# Design review: an antibody Fv against a bacterial DUF779 domain-containing protein

Target sequence: MVETLSILKPGPIEEFPDLVYVLKHPGTGRYGCFCHDGVHGLACFSTEGGAFRFSEWIDLSGMQSLEMSFDEAREVAKGRPMPVVALMLLDSIREPKVHFVR

Starting Fv, numbered sequentially along each chain: VH: QVQLVESGGGVVRPGRSLRLSCAASGFTFSVGPSNWVRQAPGKGLEWVAYIKSDGSKKYYRDSVKGRFTISRDDSKNTLYLQMNSLRTEDTAVYYCARRQFKIISGEIRPEYEEVWGLGTTVTVSS VL: DIVMTQSPLSLSVTPGEPASISCRSSQSLYREVLGYMLDWYLQKPGHSPQLLIYLDSMRASGVPDRFSGSGSGTEYTLKISRVEAEDVGVYYCMQTYQFPYTFGQGTKLEIK

Co-folded model of the target and the binder:
């Protein structure tokens, strides 16, 4: 019904930048992820400095920041196994912006 | 489940040395940074020393700099605190603490968990 | 060094009632991306400390949702929505903004 389609209409657009940084461990191929309010997402950042700061906090050696487009990051998130269901912009980890990919 | 067990405490006179060990068992997480924290009898918590997960950075409270050395031996999954030139004010229960996070379905997820040992008692008295 | 000041130093709470513990830092603990680098611990009688809240408002694994943290600038608050008997002990705030890490002096919580 039409009401079902209105549920799909976008609320306020989550403002993701055209380019984002994600964290990847080149030796294992694993990505940095985050869980906020029960939602698991691929971590991404507007700036390399922000990605570095998060990487230092989690204290995992060997993590590499990778710049990619929003569309590329969305595809990376879609390819991650459960429980990852979203792309998360963590420019503030207290208030992540969430883009669901499933 | 990860457990941390400290050992090496005891009663010593001022000026002597002790080495504390903190052995970890039960491997379910990648290792994060480790800390030593102490608590004098009837007092609050006091941070003593920190070591980064790869051992590349070490920090100490001012009152122990030059006397205490934090180190780790990854092959034994053990954290150490070498305490030289002990003073009566070093009397405390010493705890080790380690940050933990999970790898879930091939992804690195910092599910923030901090594991503490049960403590080992150091008494420095004349 | 960053001085952490807790208030009150002790409180006595009827089971089922809320409790609130404050912590004030001598400077801002804010870091971009991470927010406020302030942790809360509980040390139950006869036990080692346990992490309750990290980065001001994030609950550690396994911590009940009756515990919540908040704050900004130099003022931070731990709230327990309904105190239970198992919540007795000494609560500490600790800043991880810079070395040396420093604890508050502790707040003893007791059941009436």
């Amino acid at each position: 019904m039409v009401e079902t389609l209105s549920i799909l209409k976008p609320g306020p657009i989550e403002e993701f930048p055209d380019l984002v940084y994600v964290l990847k461990h080149p030796g294992t191929g694993r990505y940095g992820c985050f869980c906020h309010d029960g939602v698991h997402g691929l971590a991404c950042f507007s700036t390399e400095g922000g990605a570095f700061r998060f990487s230092e906090w989690i204290d995992l050696s060997g993590m590499q920041s990778l710049e990619m487009s929003f569309d590329e990051a969305r595809e990376v998130a879609k390819g991650r196994p459960m429980p990852v269901v979203a792309l998360m912009l963590l420019d503030s980890i207290r208030e992540p912006k969430v883009h669901f990919v499933r | 489940q990860v457990q941390l067990v400290e050992s090496g405490g005891g009663v010593v006179r001022p000026g002597r040395s002790l080495r504390l060990s903190c052995a970890a068992s039960g491997f379910t997480f990648s290792v994060g940074p480790s800390n030593w924290v102490r608590q004098a009898p009837g007092k609050g918590l006091e941070w003593v020393a920190y070591i980064k997960s790869d051992g590349s950075k070490k920090y100490y409270r001012d009152s122990v700099k030059g006397r205490f050395t934090i180190s780790r031996d990854d092959s034994k999954n053990t954290l150490y605190l070498q305490m030289n030139s002990l003073r009566t004010e070093d009397t405390a229960v010493y705890y080790c603490a380690r940050r933990q996070f999970k790898i879930i379905s091939g992804e690195i997820r910092p599910e923030y968990e901090e594991v503490w040992g049960l403590g080992t008692t150091v008494t420095v008295s004349s | 060094d960053i001085v952490m000041t807790q208030s009150p130093l002790s409180l006595s709470v009827t089971p089922g009632e809320p409790a609130s513990i404050s912590c004030r830092s001598s400077q801002s603990l804010y870091r971009e991306v991470l927010g406020y680098m302030l942790d809360w611990y509980l040390q139950k009688p006869g036990h080692s400390p346990q992490l309750l809240i990290y980065l001001d408002s994030m609950r550690a694994s396994g911590v009940p949702d009756r515990f919540s943290g908040s704050g900004s600038g130099t003022e931070y608050t731990l709230k327990i929505s309904r105190v239970e008997a198992e919540d007795v002990g000494v609560y500490y705030c600790m800043q991880t903004y810079q070395f040396p890490y420093t604890f508050g002096q502790g707040t003893k919580l007791e059941i009436k």

All structures and binding outcomes described here come from computation, not from experiment.

## VL and the target helix around R53 and W57

The first design makes VL M37V in CDR-L1, and computed binding is about level with that of the starting Fv, which remains the template. The methionine only grazes target W57, and valine has no steady contact, so probably little is at stake. Nearby, VL V33 gains a contact with target F45.

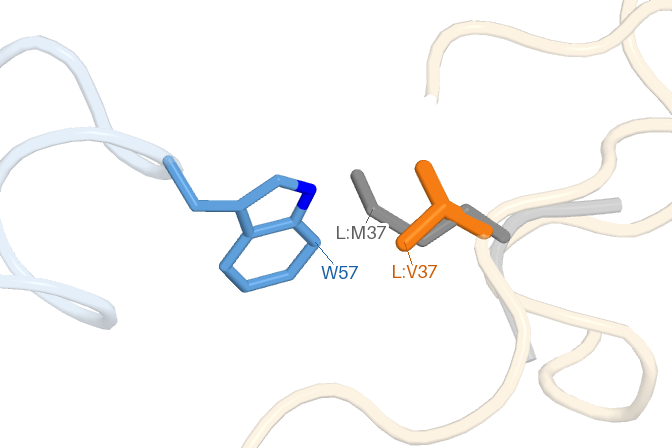
VL M37V beside target W57, with the old side chain in gray, the new one in orange and target residues in blue. Dashes in these pictures mark polar contacts in a single prediction; the text counts only contacts that most of the models share.

VL V33D/Y54L is predicted to impair binding and is dropped. Aspartate keeps the backbone hydrogen bond to target I93, but trades valine's packing against target G50 and D91 for a salt bridge to target R53. At framework position 54, leucine lies against target W57 as tyrosine does. Lost nonpolar contact may outweigh the new salt bridge, though either mutation could be responsible.

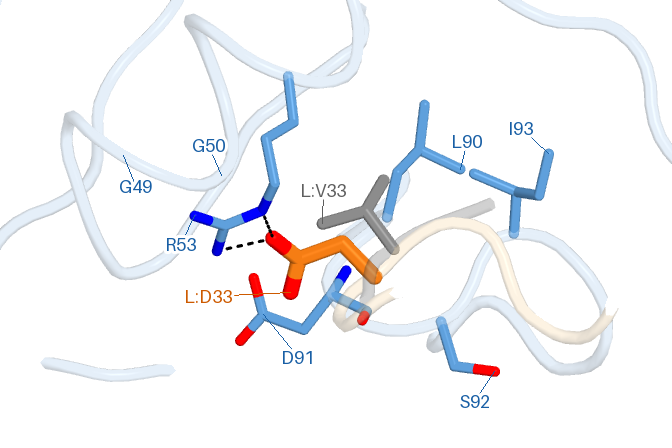
VL V33D among target G50, R53, D91 and I93.

VL Y36N is predicted to be tolerated, with no gain, and the template stays. Both side chains only brush target R94. The salt bridge from VL D56 to that arginine disappears at no evident cost.

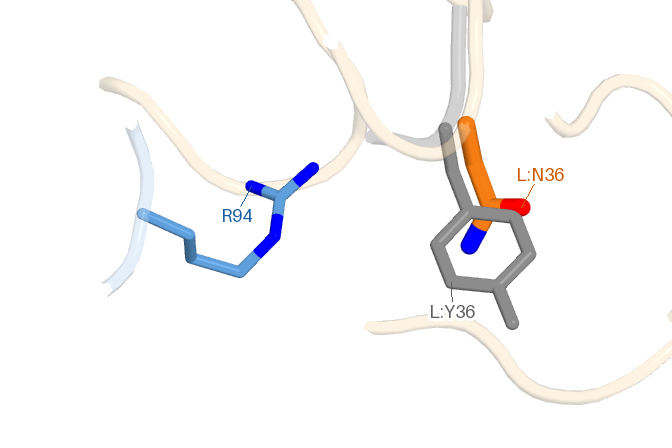
VL Y36N near target R94.

With VH S53G/VL L34F, computed binding goes down, and neither mutation is kept. In CDR-H2, glycine retains the hydrogen bond from its own backbone to target D59 but loses serine's bonds to that residue's side chain and backbone. The phenylalanine reaches target R53 as well as W57, while contacts elsewhere shift, including a loss between VH F101 and target L60. The missing hydroxyl is a plausible cause, but this design does not isolate it.

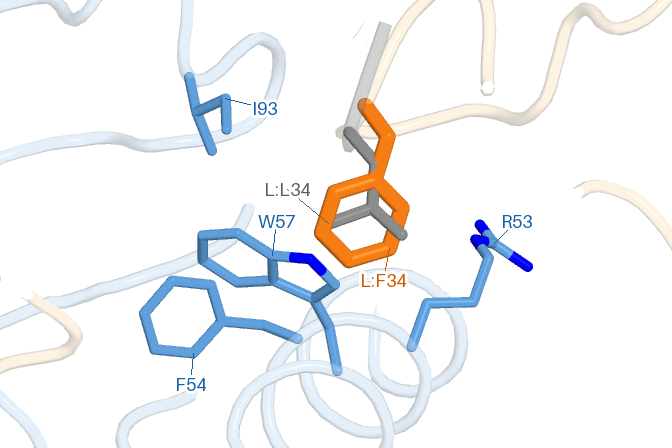
VL L34F with target R53, F54, W57 and I93.

VH Y112V/VL E32P is about equal to the template by the score and is not adopted. Valine still meets target W57, and proline rests against target R53 without glutamate's salt bridge. A new salt bridge from VH K57 to target E56, and added packing of VL V33 against target F45 and F54, may compensate.

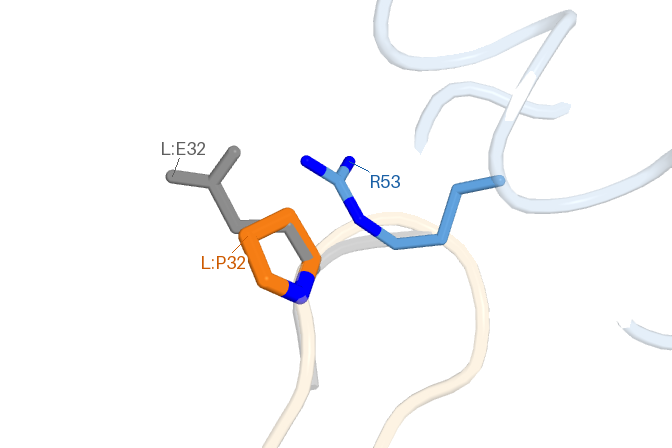
VL E32P next to target R53.

## CDR-H3, from its base to the target strand and the P81 loop

VH R99Q leaves computed binding essentially unchanged, so the template stands. Arginine and glutamine both sit at the edge of target W57, suggesting that the charge contributes little in this template.

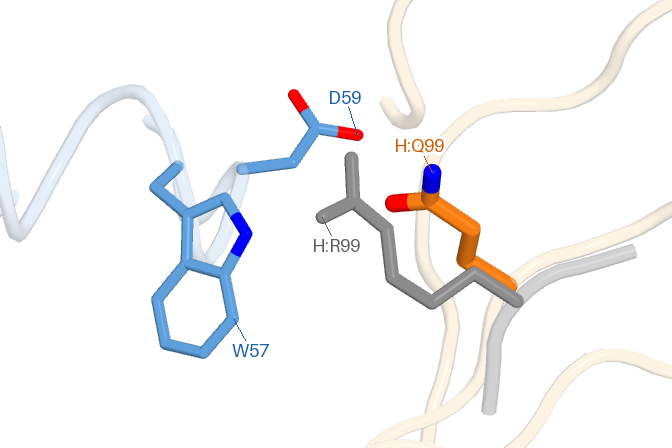
VH R99Q near target W57 and D59.

VH I104V is predicted to be neutral and is not carried forward. The shorter side chain loses isoleucine's contact with target P83 and finds no steady partner. Either that contact matters little or gains elsewhere, such as VL V33 against target F45 and F54, offset it.

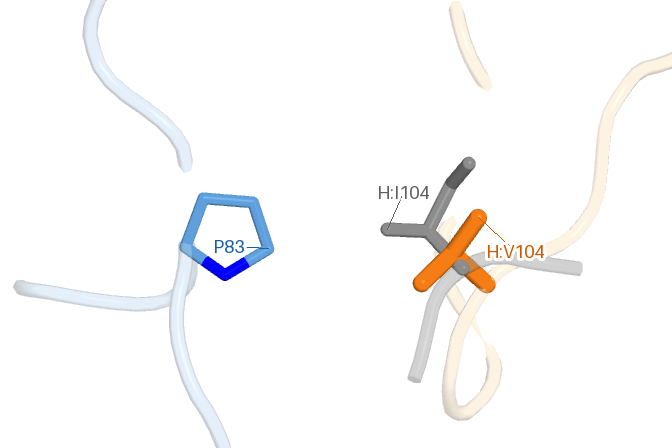
VH I104V beside target P83.

VH V31P/R109Y is predicted to improve binding, and this design becomes the template. Tyrosine preserves arginine's packing against target C35 and H40 and a hydrogen bond to H40, while also covering target C33 and F34. In CDR-H1, proline gives up a marginal contact with target D59. An aromatic ring with a polar tip seems well suited to this largely nonpolar stretch of strand, although the two mutations are not tested separately.

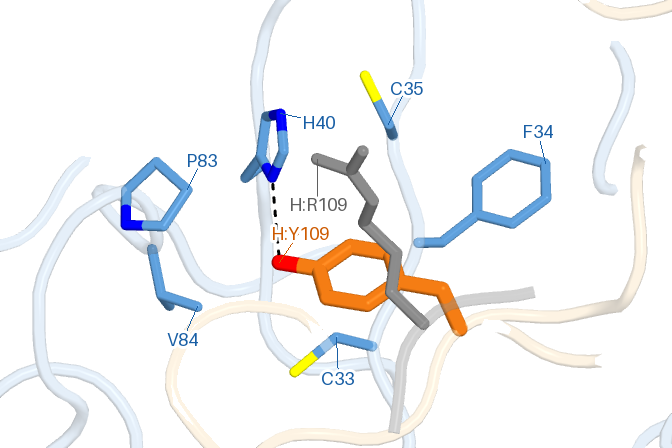
VH R109Y with target C33, F34, C35 and H40.

On the new template, VH I104V again makes little difference to computed binding and is left out. This time valine does reach target P83. The outcome is similar with or without that contact, so isoleucine's extra carbon appears dispensable.

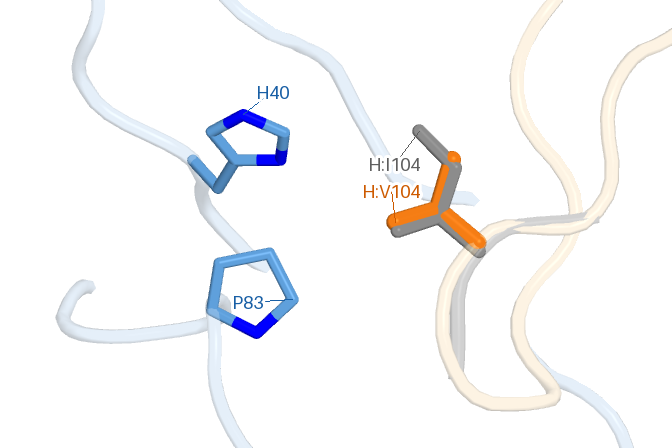
VH I104V near target H40 and P83.

VH G106Q is predicted to be tolerated but does not displace the template. The backbone hydrogen bond to target R30 persists, and glutamine adds packing against target P81. There appears to be room for a side chain here, with no clear benefit from this one.

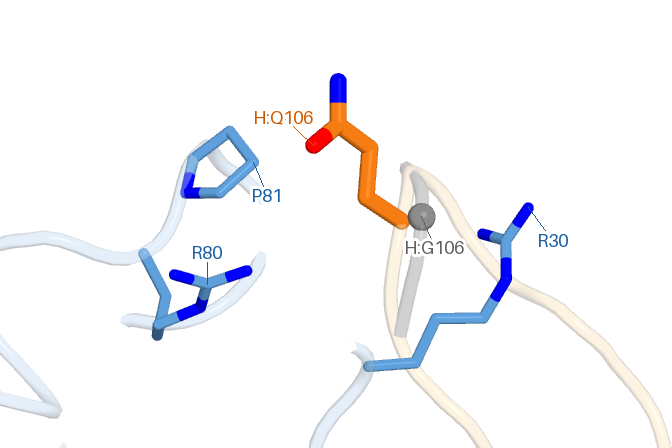
VH G106Q among target R30, R80 and P81.

VH I103L is superior by the score and enters the template. Both isomers lie against target R30, and the only other change is a lost contact between VL L55 and target I93. The contacts do not explain the gain.

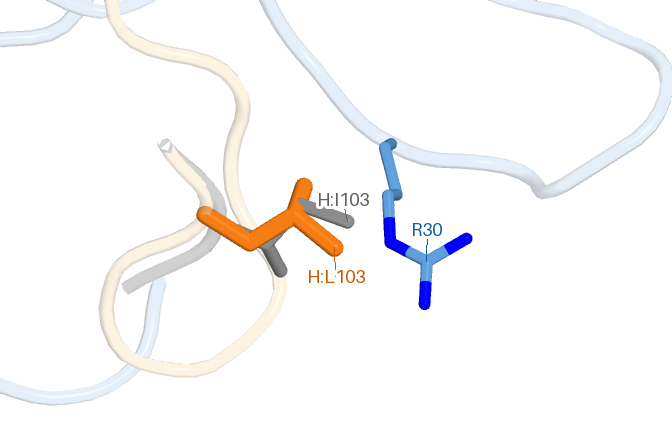
VH I103L alongside target R30.

VH E107L/Y109W is predicted to bind far worse and is discarded. Leucine touches target C33 and P81 but cannot reproduce glutamate's salt bridge to target R80 or its hydrogen bond to the backbone of target Y31. Tryptophan keeps only the packing against target H40, losing tyrosine's hydrogen bond and its coverage of target C33 through C35. VH L103 and I108 also lose their packing against target R30. Both the missing charge and the bulkier ring could unsettle the loop, and their shares cannot be separated.

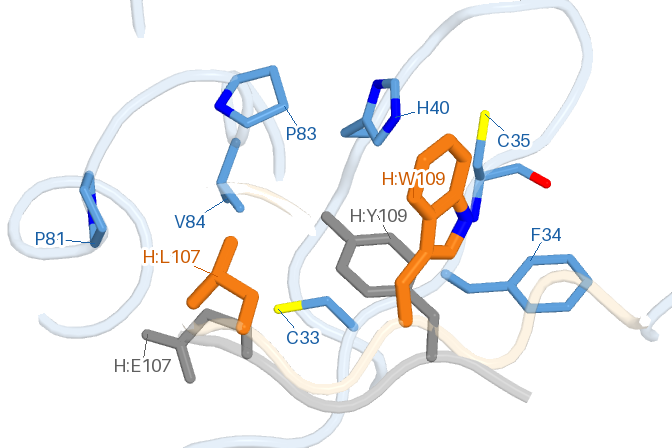
VH E107L/Y109W with target C33, F34, C35, H40 and P81.

## The VH loops around target I58 and D59

VH S53R is inferior to the template by the score, so serine stays. Arginine keeps the hydrogen bond from its own backbone to target D59 and reaches target L60, but forfeits serine's other hydrogen bonds and packing with D59. Glycine loses the same hydrogen bonds in the earlier paired design, which supports the inference that a small hydroxyl side chain suits this site.

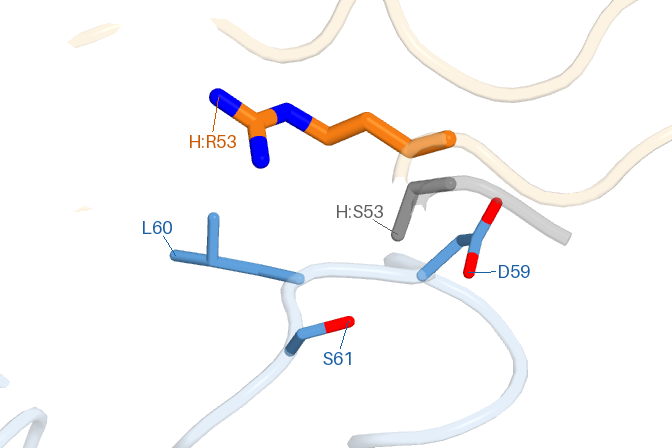
VH S53R beside target D59, L60 and S61.

With VH P110L in CDR-H3, computed binding goes up, and the mutation joins the template. Proline contacts target F34, F54, W57 and I58, whereas leucine contacts target G32 and F54 and forms a backbone hydrogen bond with target C33. Unlike proline, leucine has a backbone NH to donate, so the gain may come from extending the pairing with the target strand. VH R99 also gains hydrogen bonds to the backbone of target W57 and I58, and VH I108 reaches target H25.

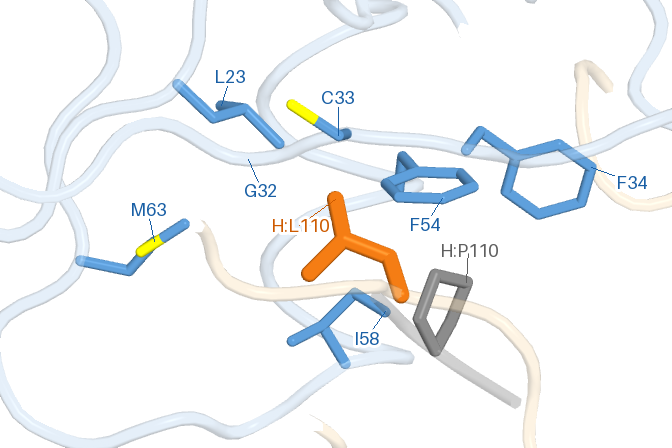
VH P110L among target G32, C33, F34, F54 and I58.

VH G32Y in CDR-H1 is predicted to bind about as well as the template and is not retained. Glycine lies just within reach of target D59, and tyrosine makes no lasting target contact despite its size. VL M37 loses its packing against target W57 with no apparent penalty.

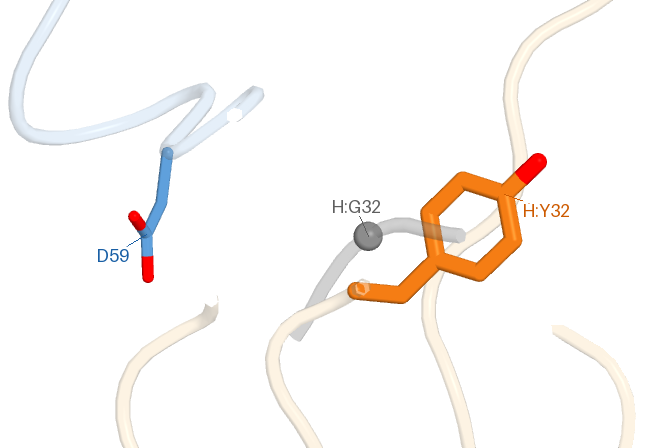
VH G32Y near target D59.

## The whole interface

The best design carries VH V31P/I103L/R109Y/P110L, with VL unchanged. It is predicted to bind far better than the starting Fv, and its interface is modelled with confidence.

Final sequences: VH: QVQLVESGGGVVRPGRSLRLSCAASGFTFSPGPSNWVRQAPGKGLEWVAYIKSDGSKKYYRDSVKGRFTISRDDSKNTLYLQMNSLRTEDTAVYYCARRQFKLISGEIYLEYEEVWGLGTTVTVSS VL: DIVMTQSPLSLSVTPGEPASISCRSSQSLYREVLGYMLDWYLQKPGHSPQLLIYLDSMRASGVPDRFSGSGSGTEYTLKISRVEAEDVGVYYCMQTYQFPYTFGQGTKLEIK

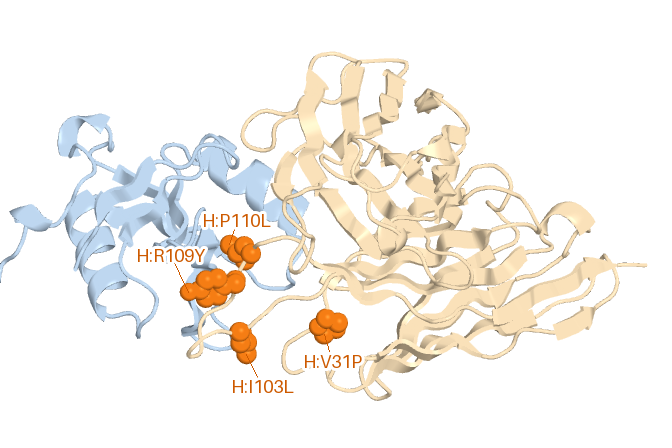
The final complex, with the target in pale blue, the binder in pale orange and the side chains that differ from the start as orange spheres.

The predictions favor a CDR-H3 that pairs its backbone with target Y31 and C33 through VH I108 and L110, with a nonpolar residue able to donate a backbone hydrogen bond at VH 110. Around this pairing they favor leucine at VH 103 against target R30. Glutamate at VH 107 facing target R80 and tyrosine at VH 109 across target C33 through C35 and H40 also appear preferred, though that evidence comes from paired mutations.

On the flanks, the models favor a small hydrogen-bonding side chain at VH 53 for target D59, beside the salt bridge from VH K52. The best design also keeps nonpolar or aromatic cover over target F54 and W57 from VL V33, L34 and Y54 and VH Y112. The individual mutations tried at VL 36 and 37 and VH 32, 99, 104 and 106 change computed binding little, although VH R99 is tested only before it acquires its hydrogen bonds to the target.

The predictions argue against arginine at VH 53 and against the combinations VH S53G/VL L34F, VL V33D/Y54L and, most strongly, VH E107L/Y109W. They give no support to adding bulk or charge at the expense of the existing polar contacts with target D59 and R80.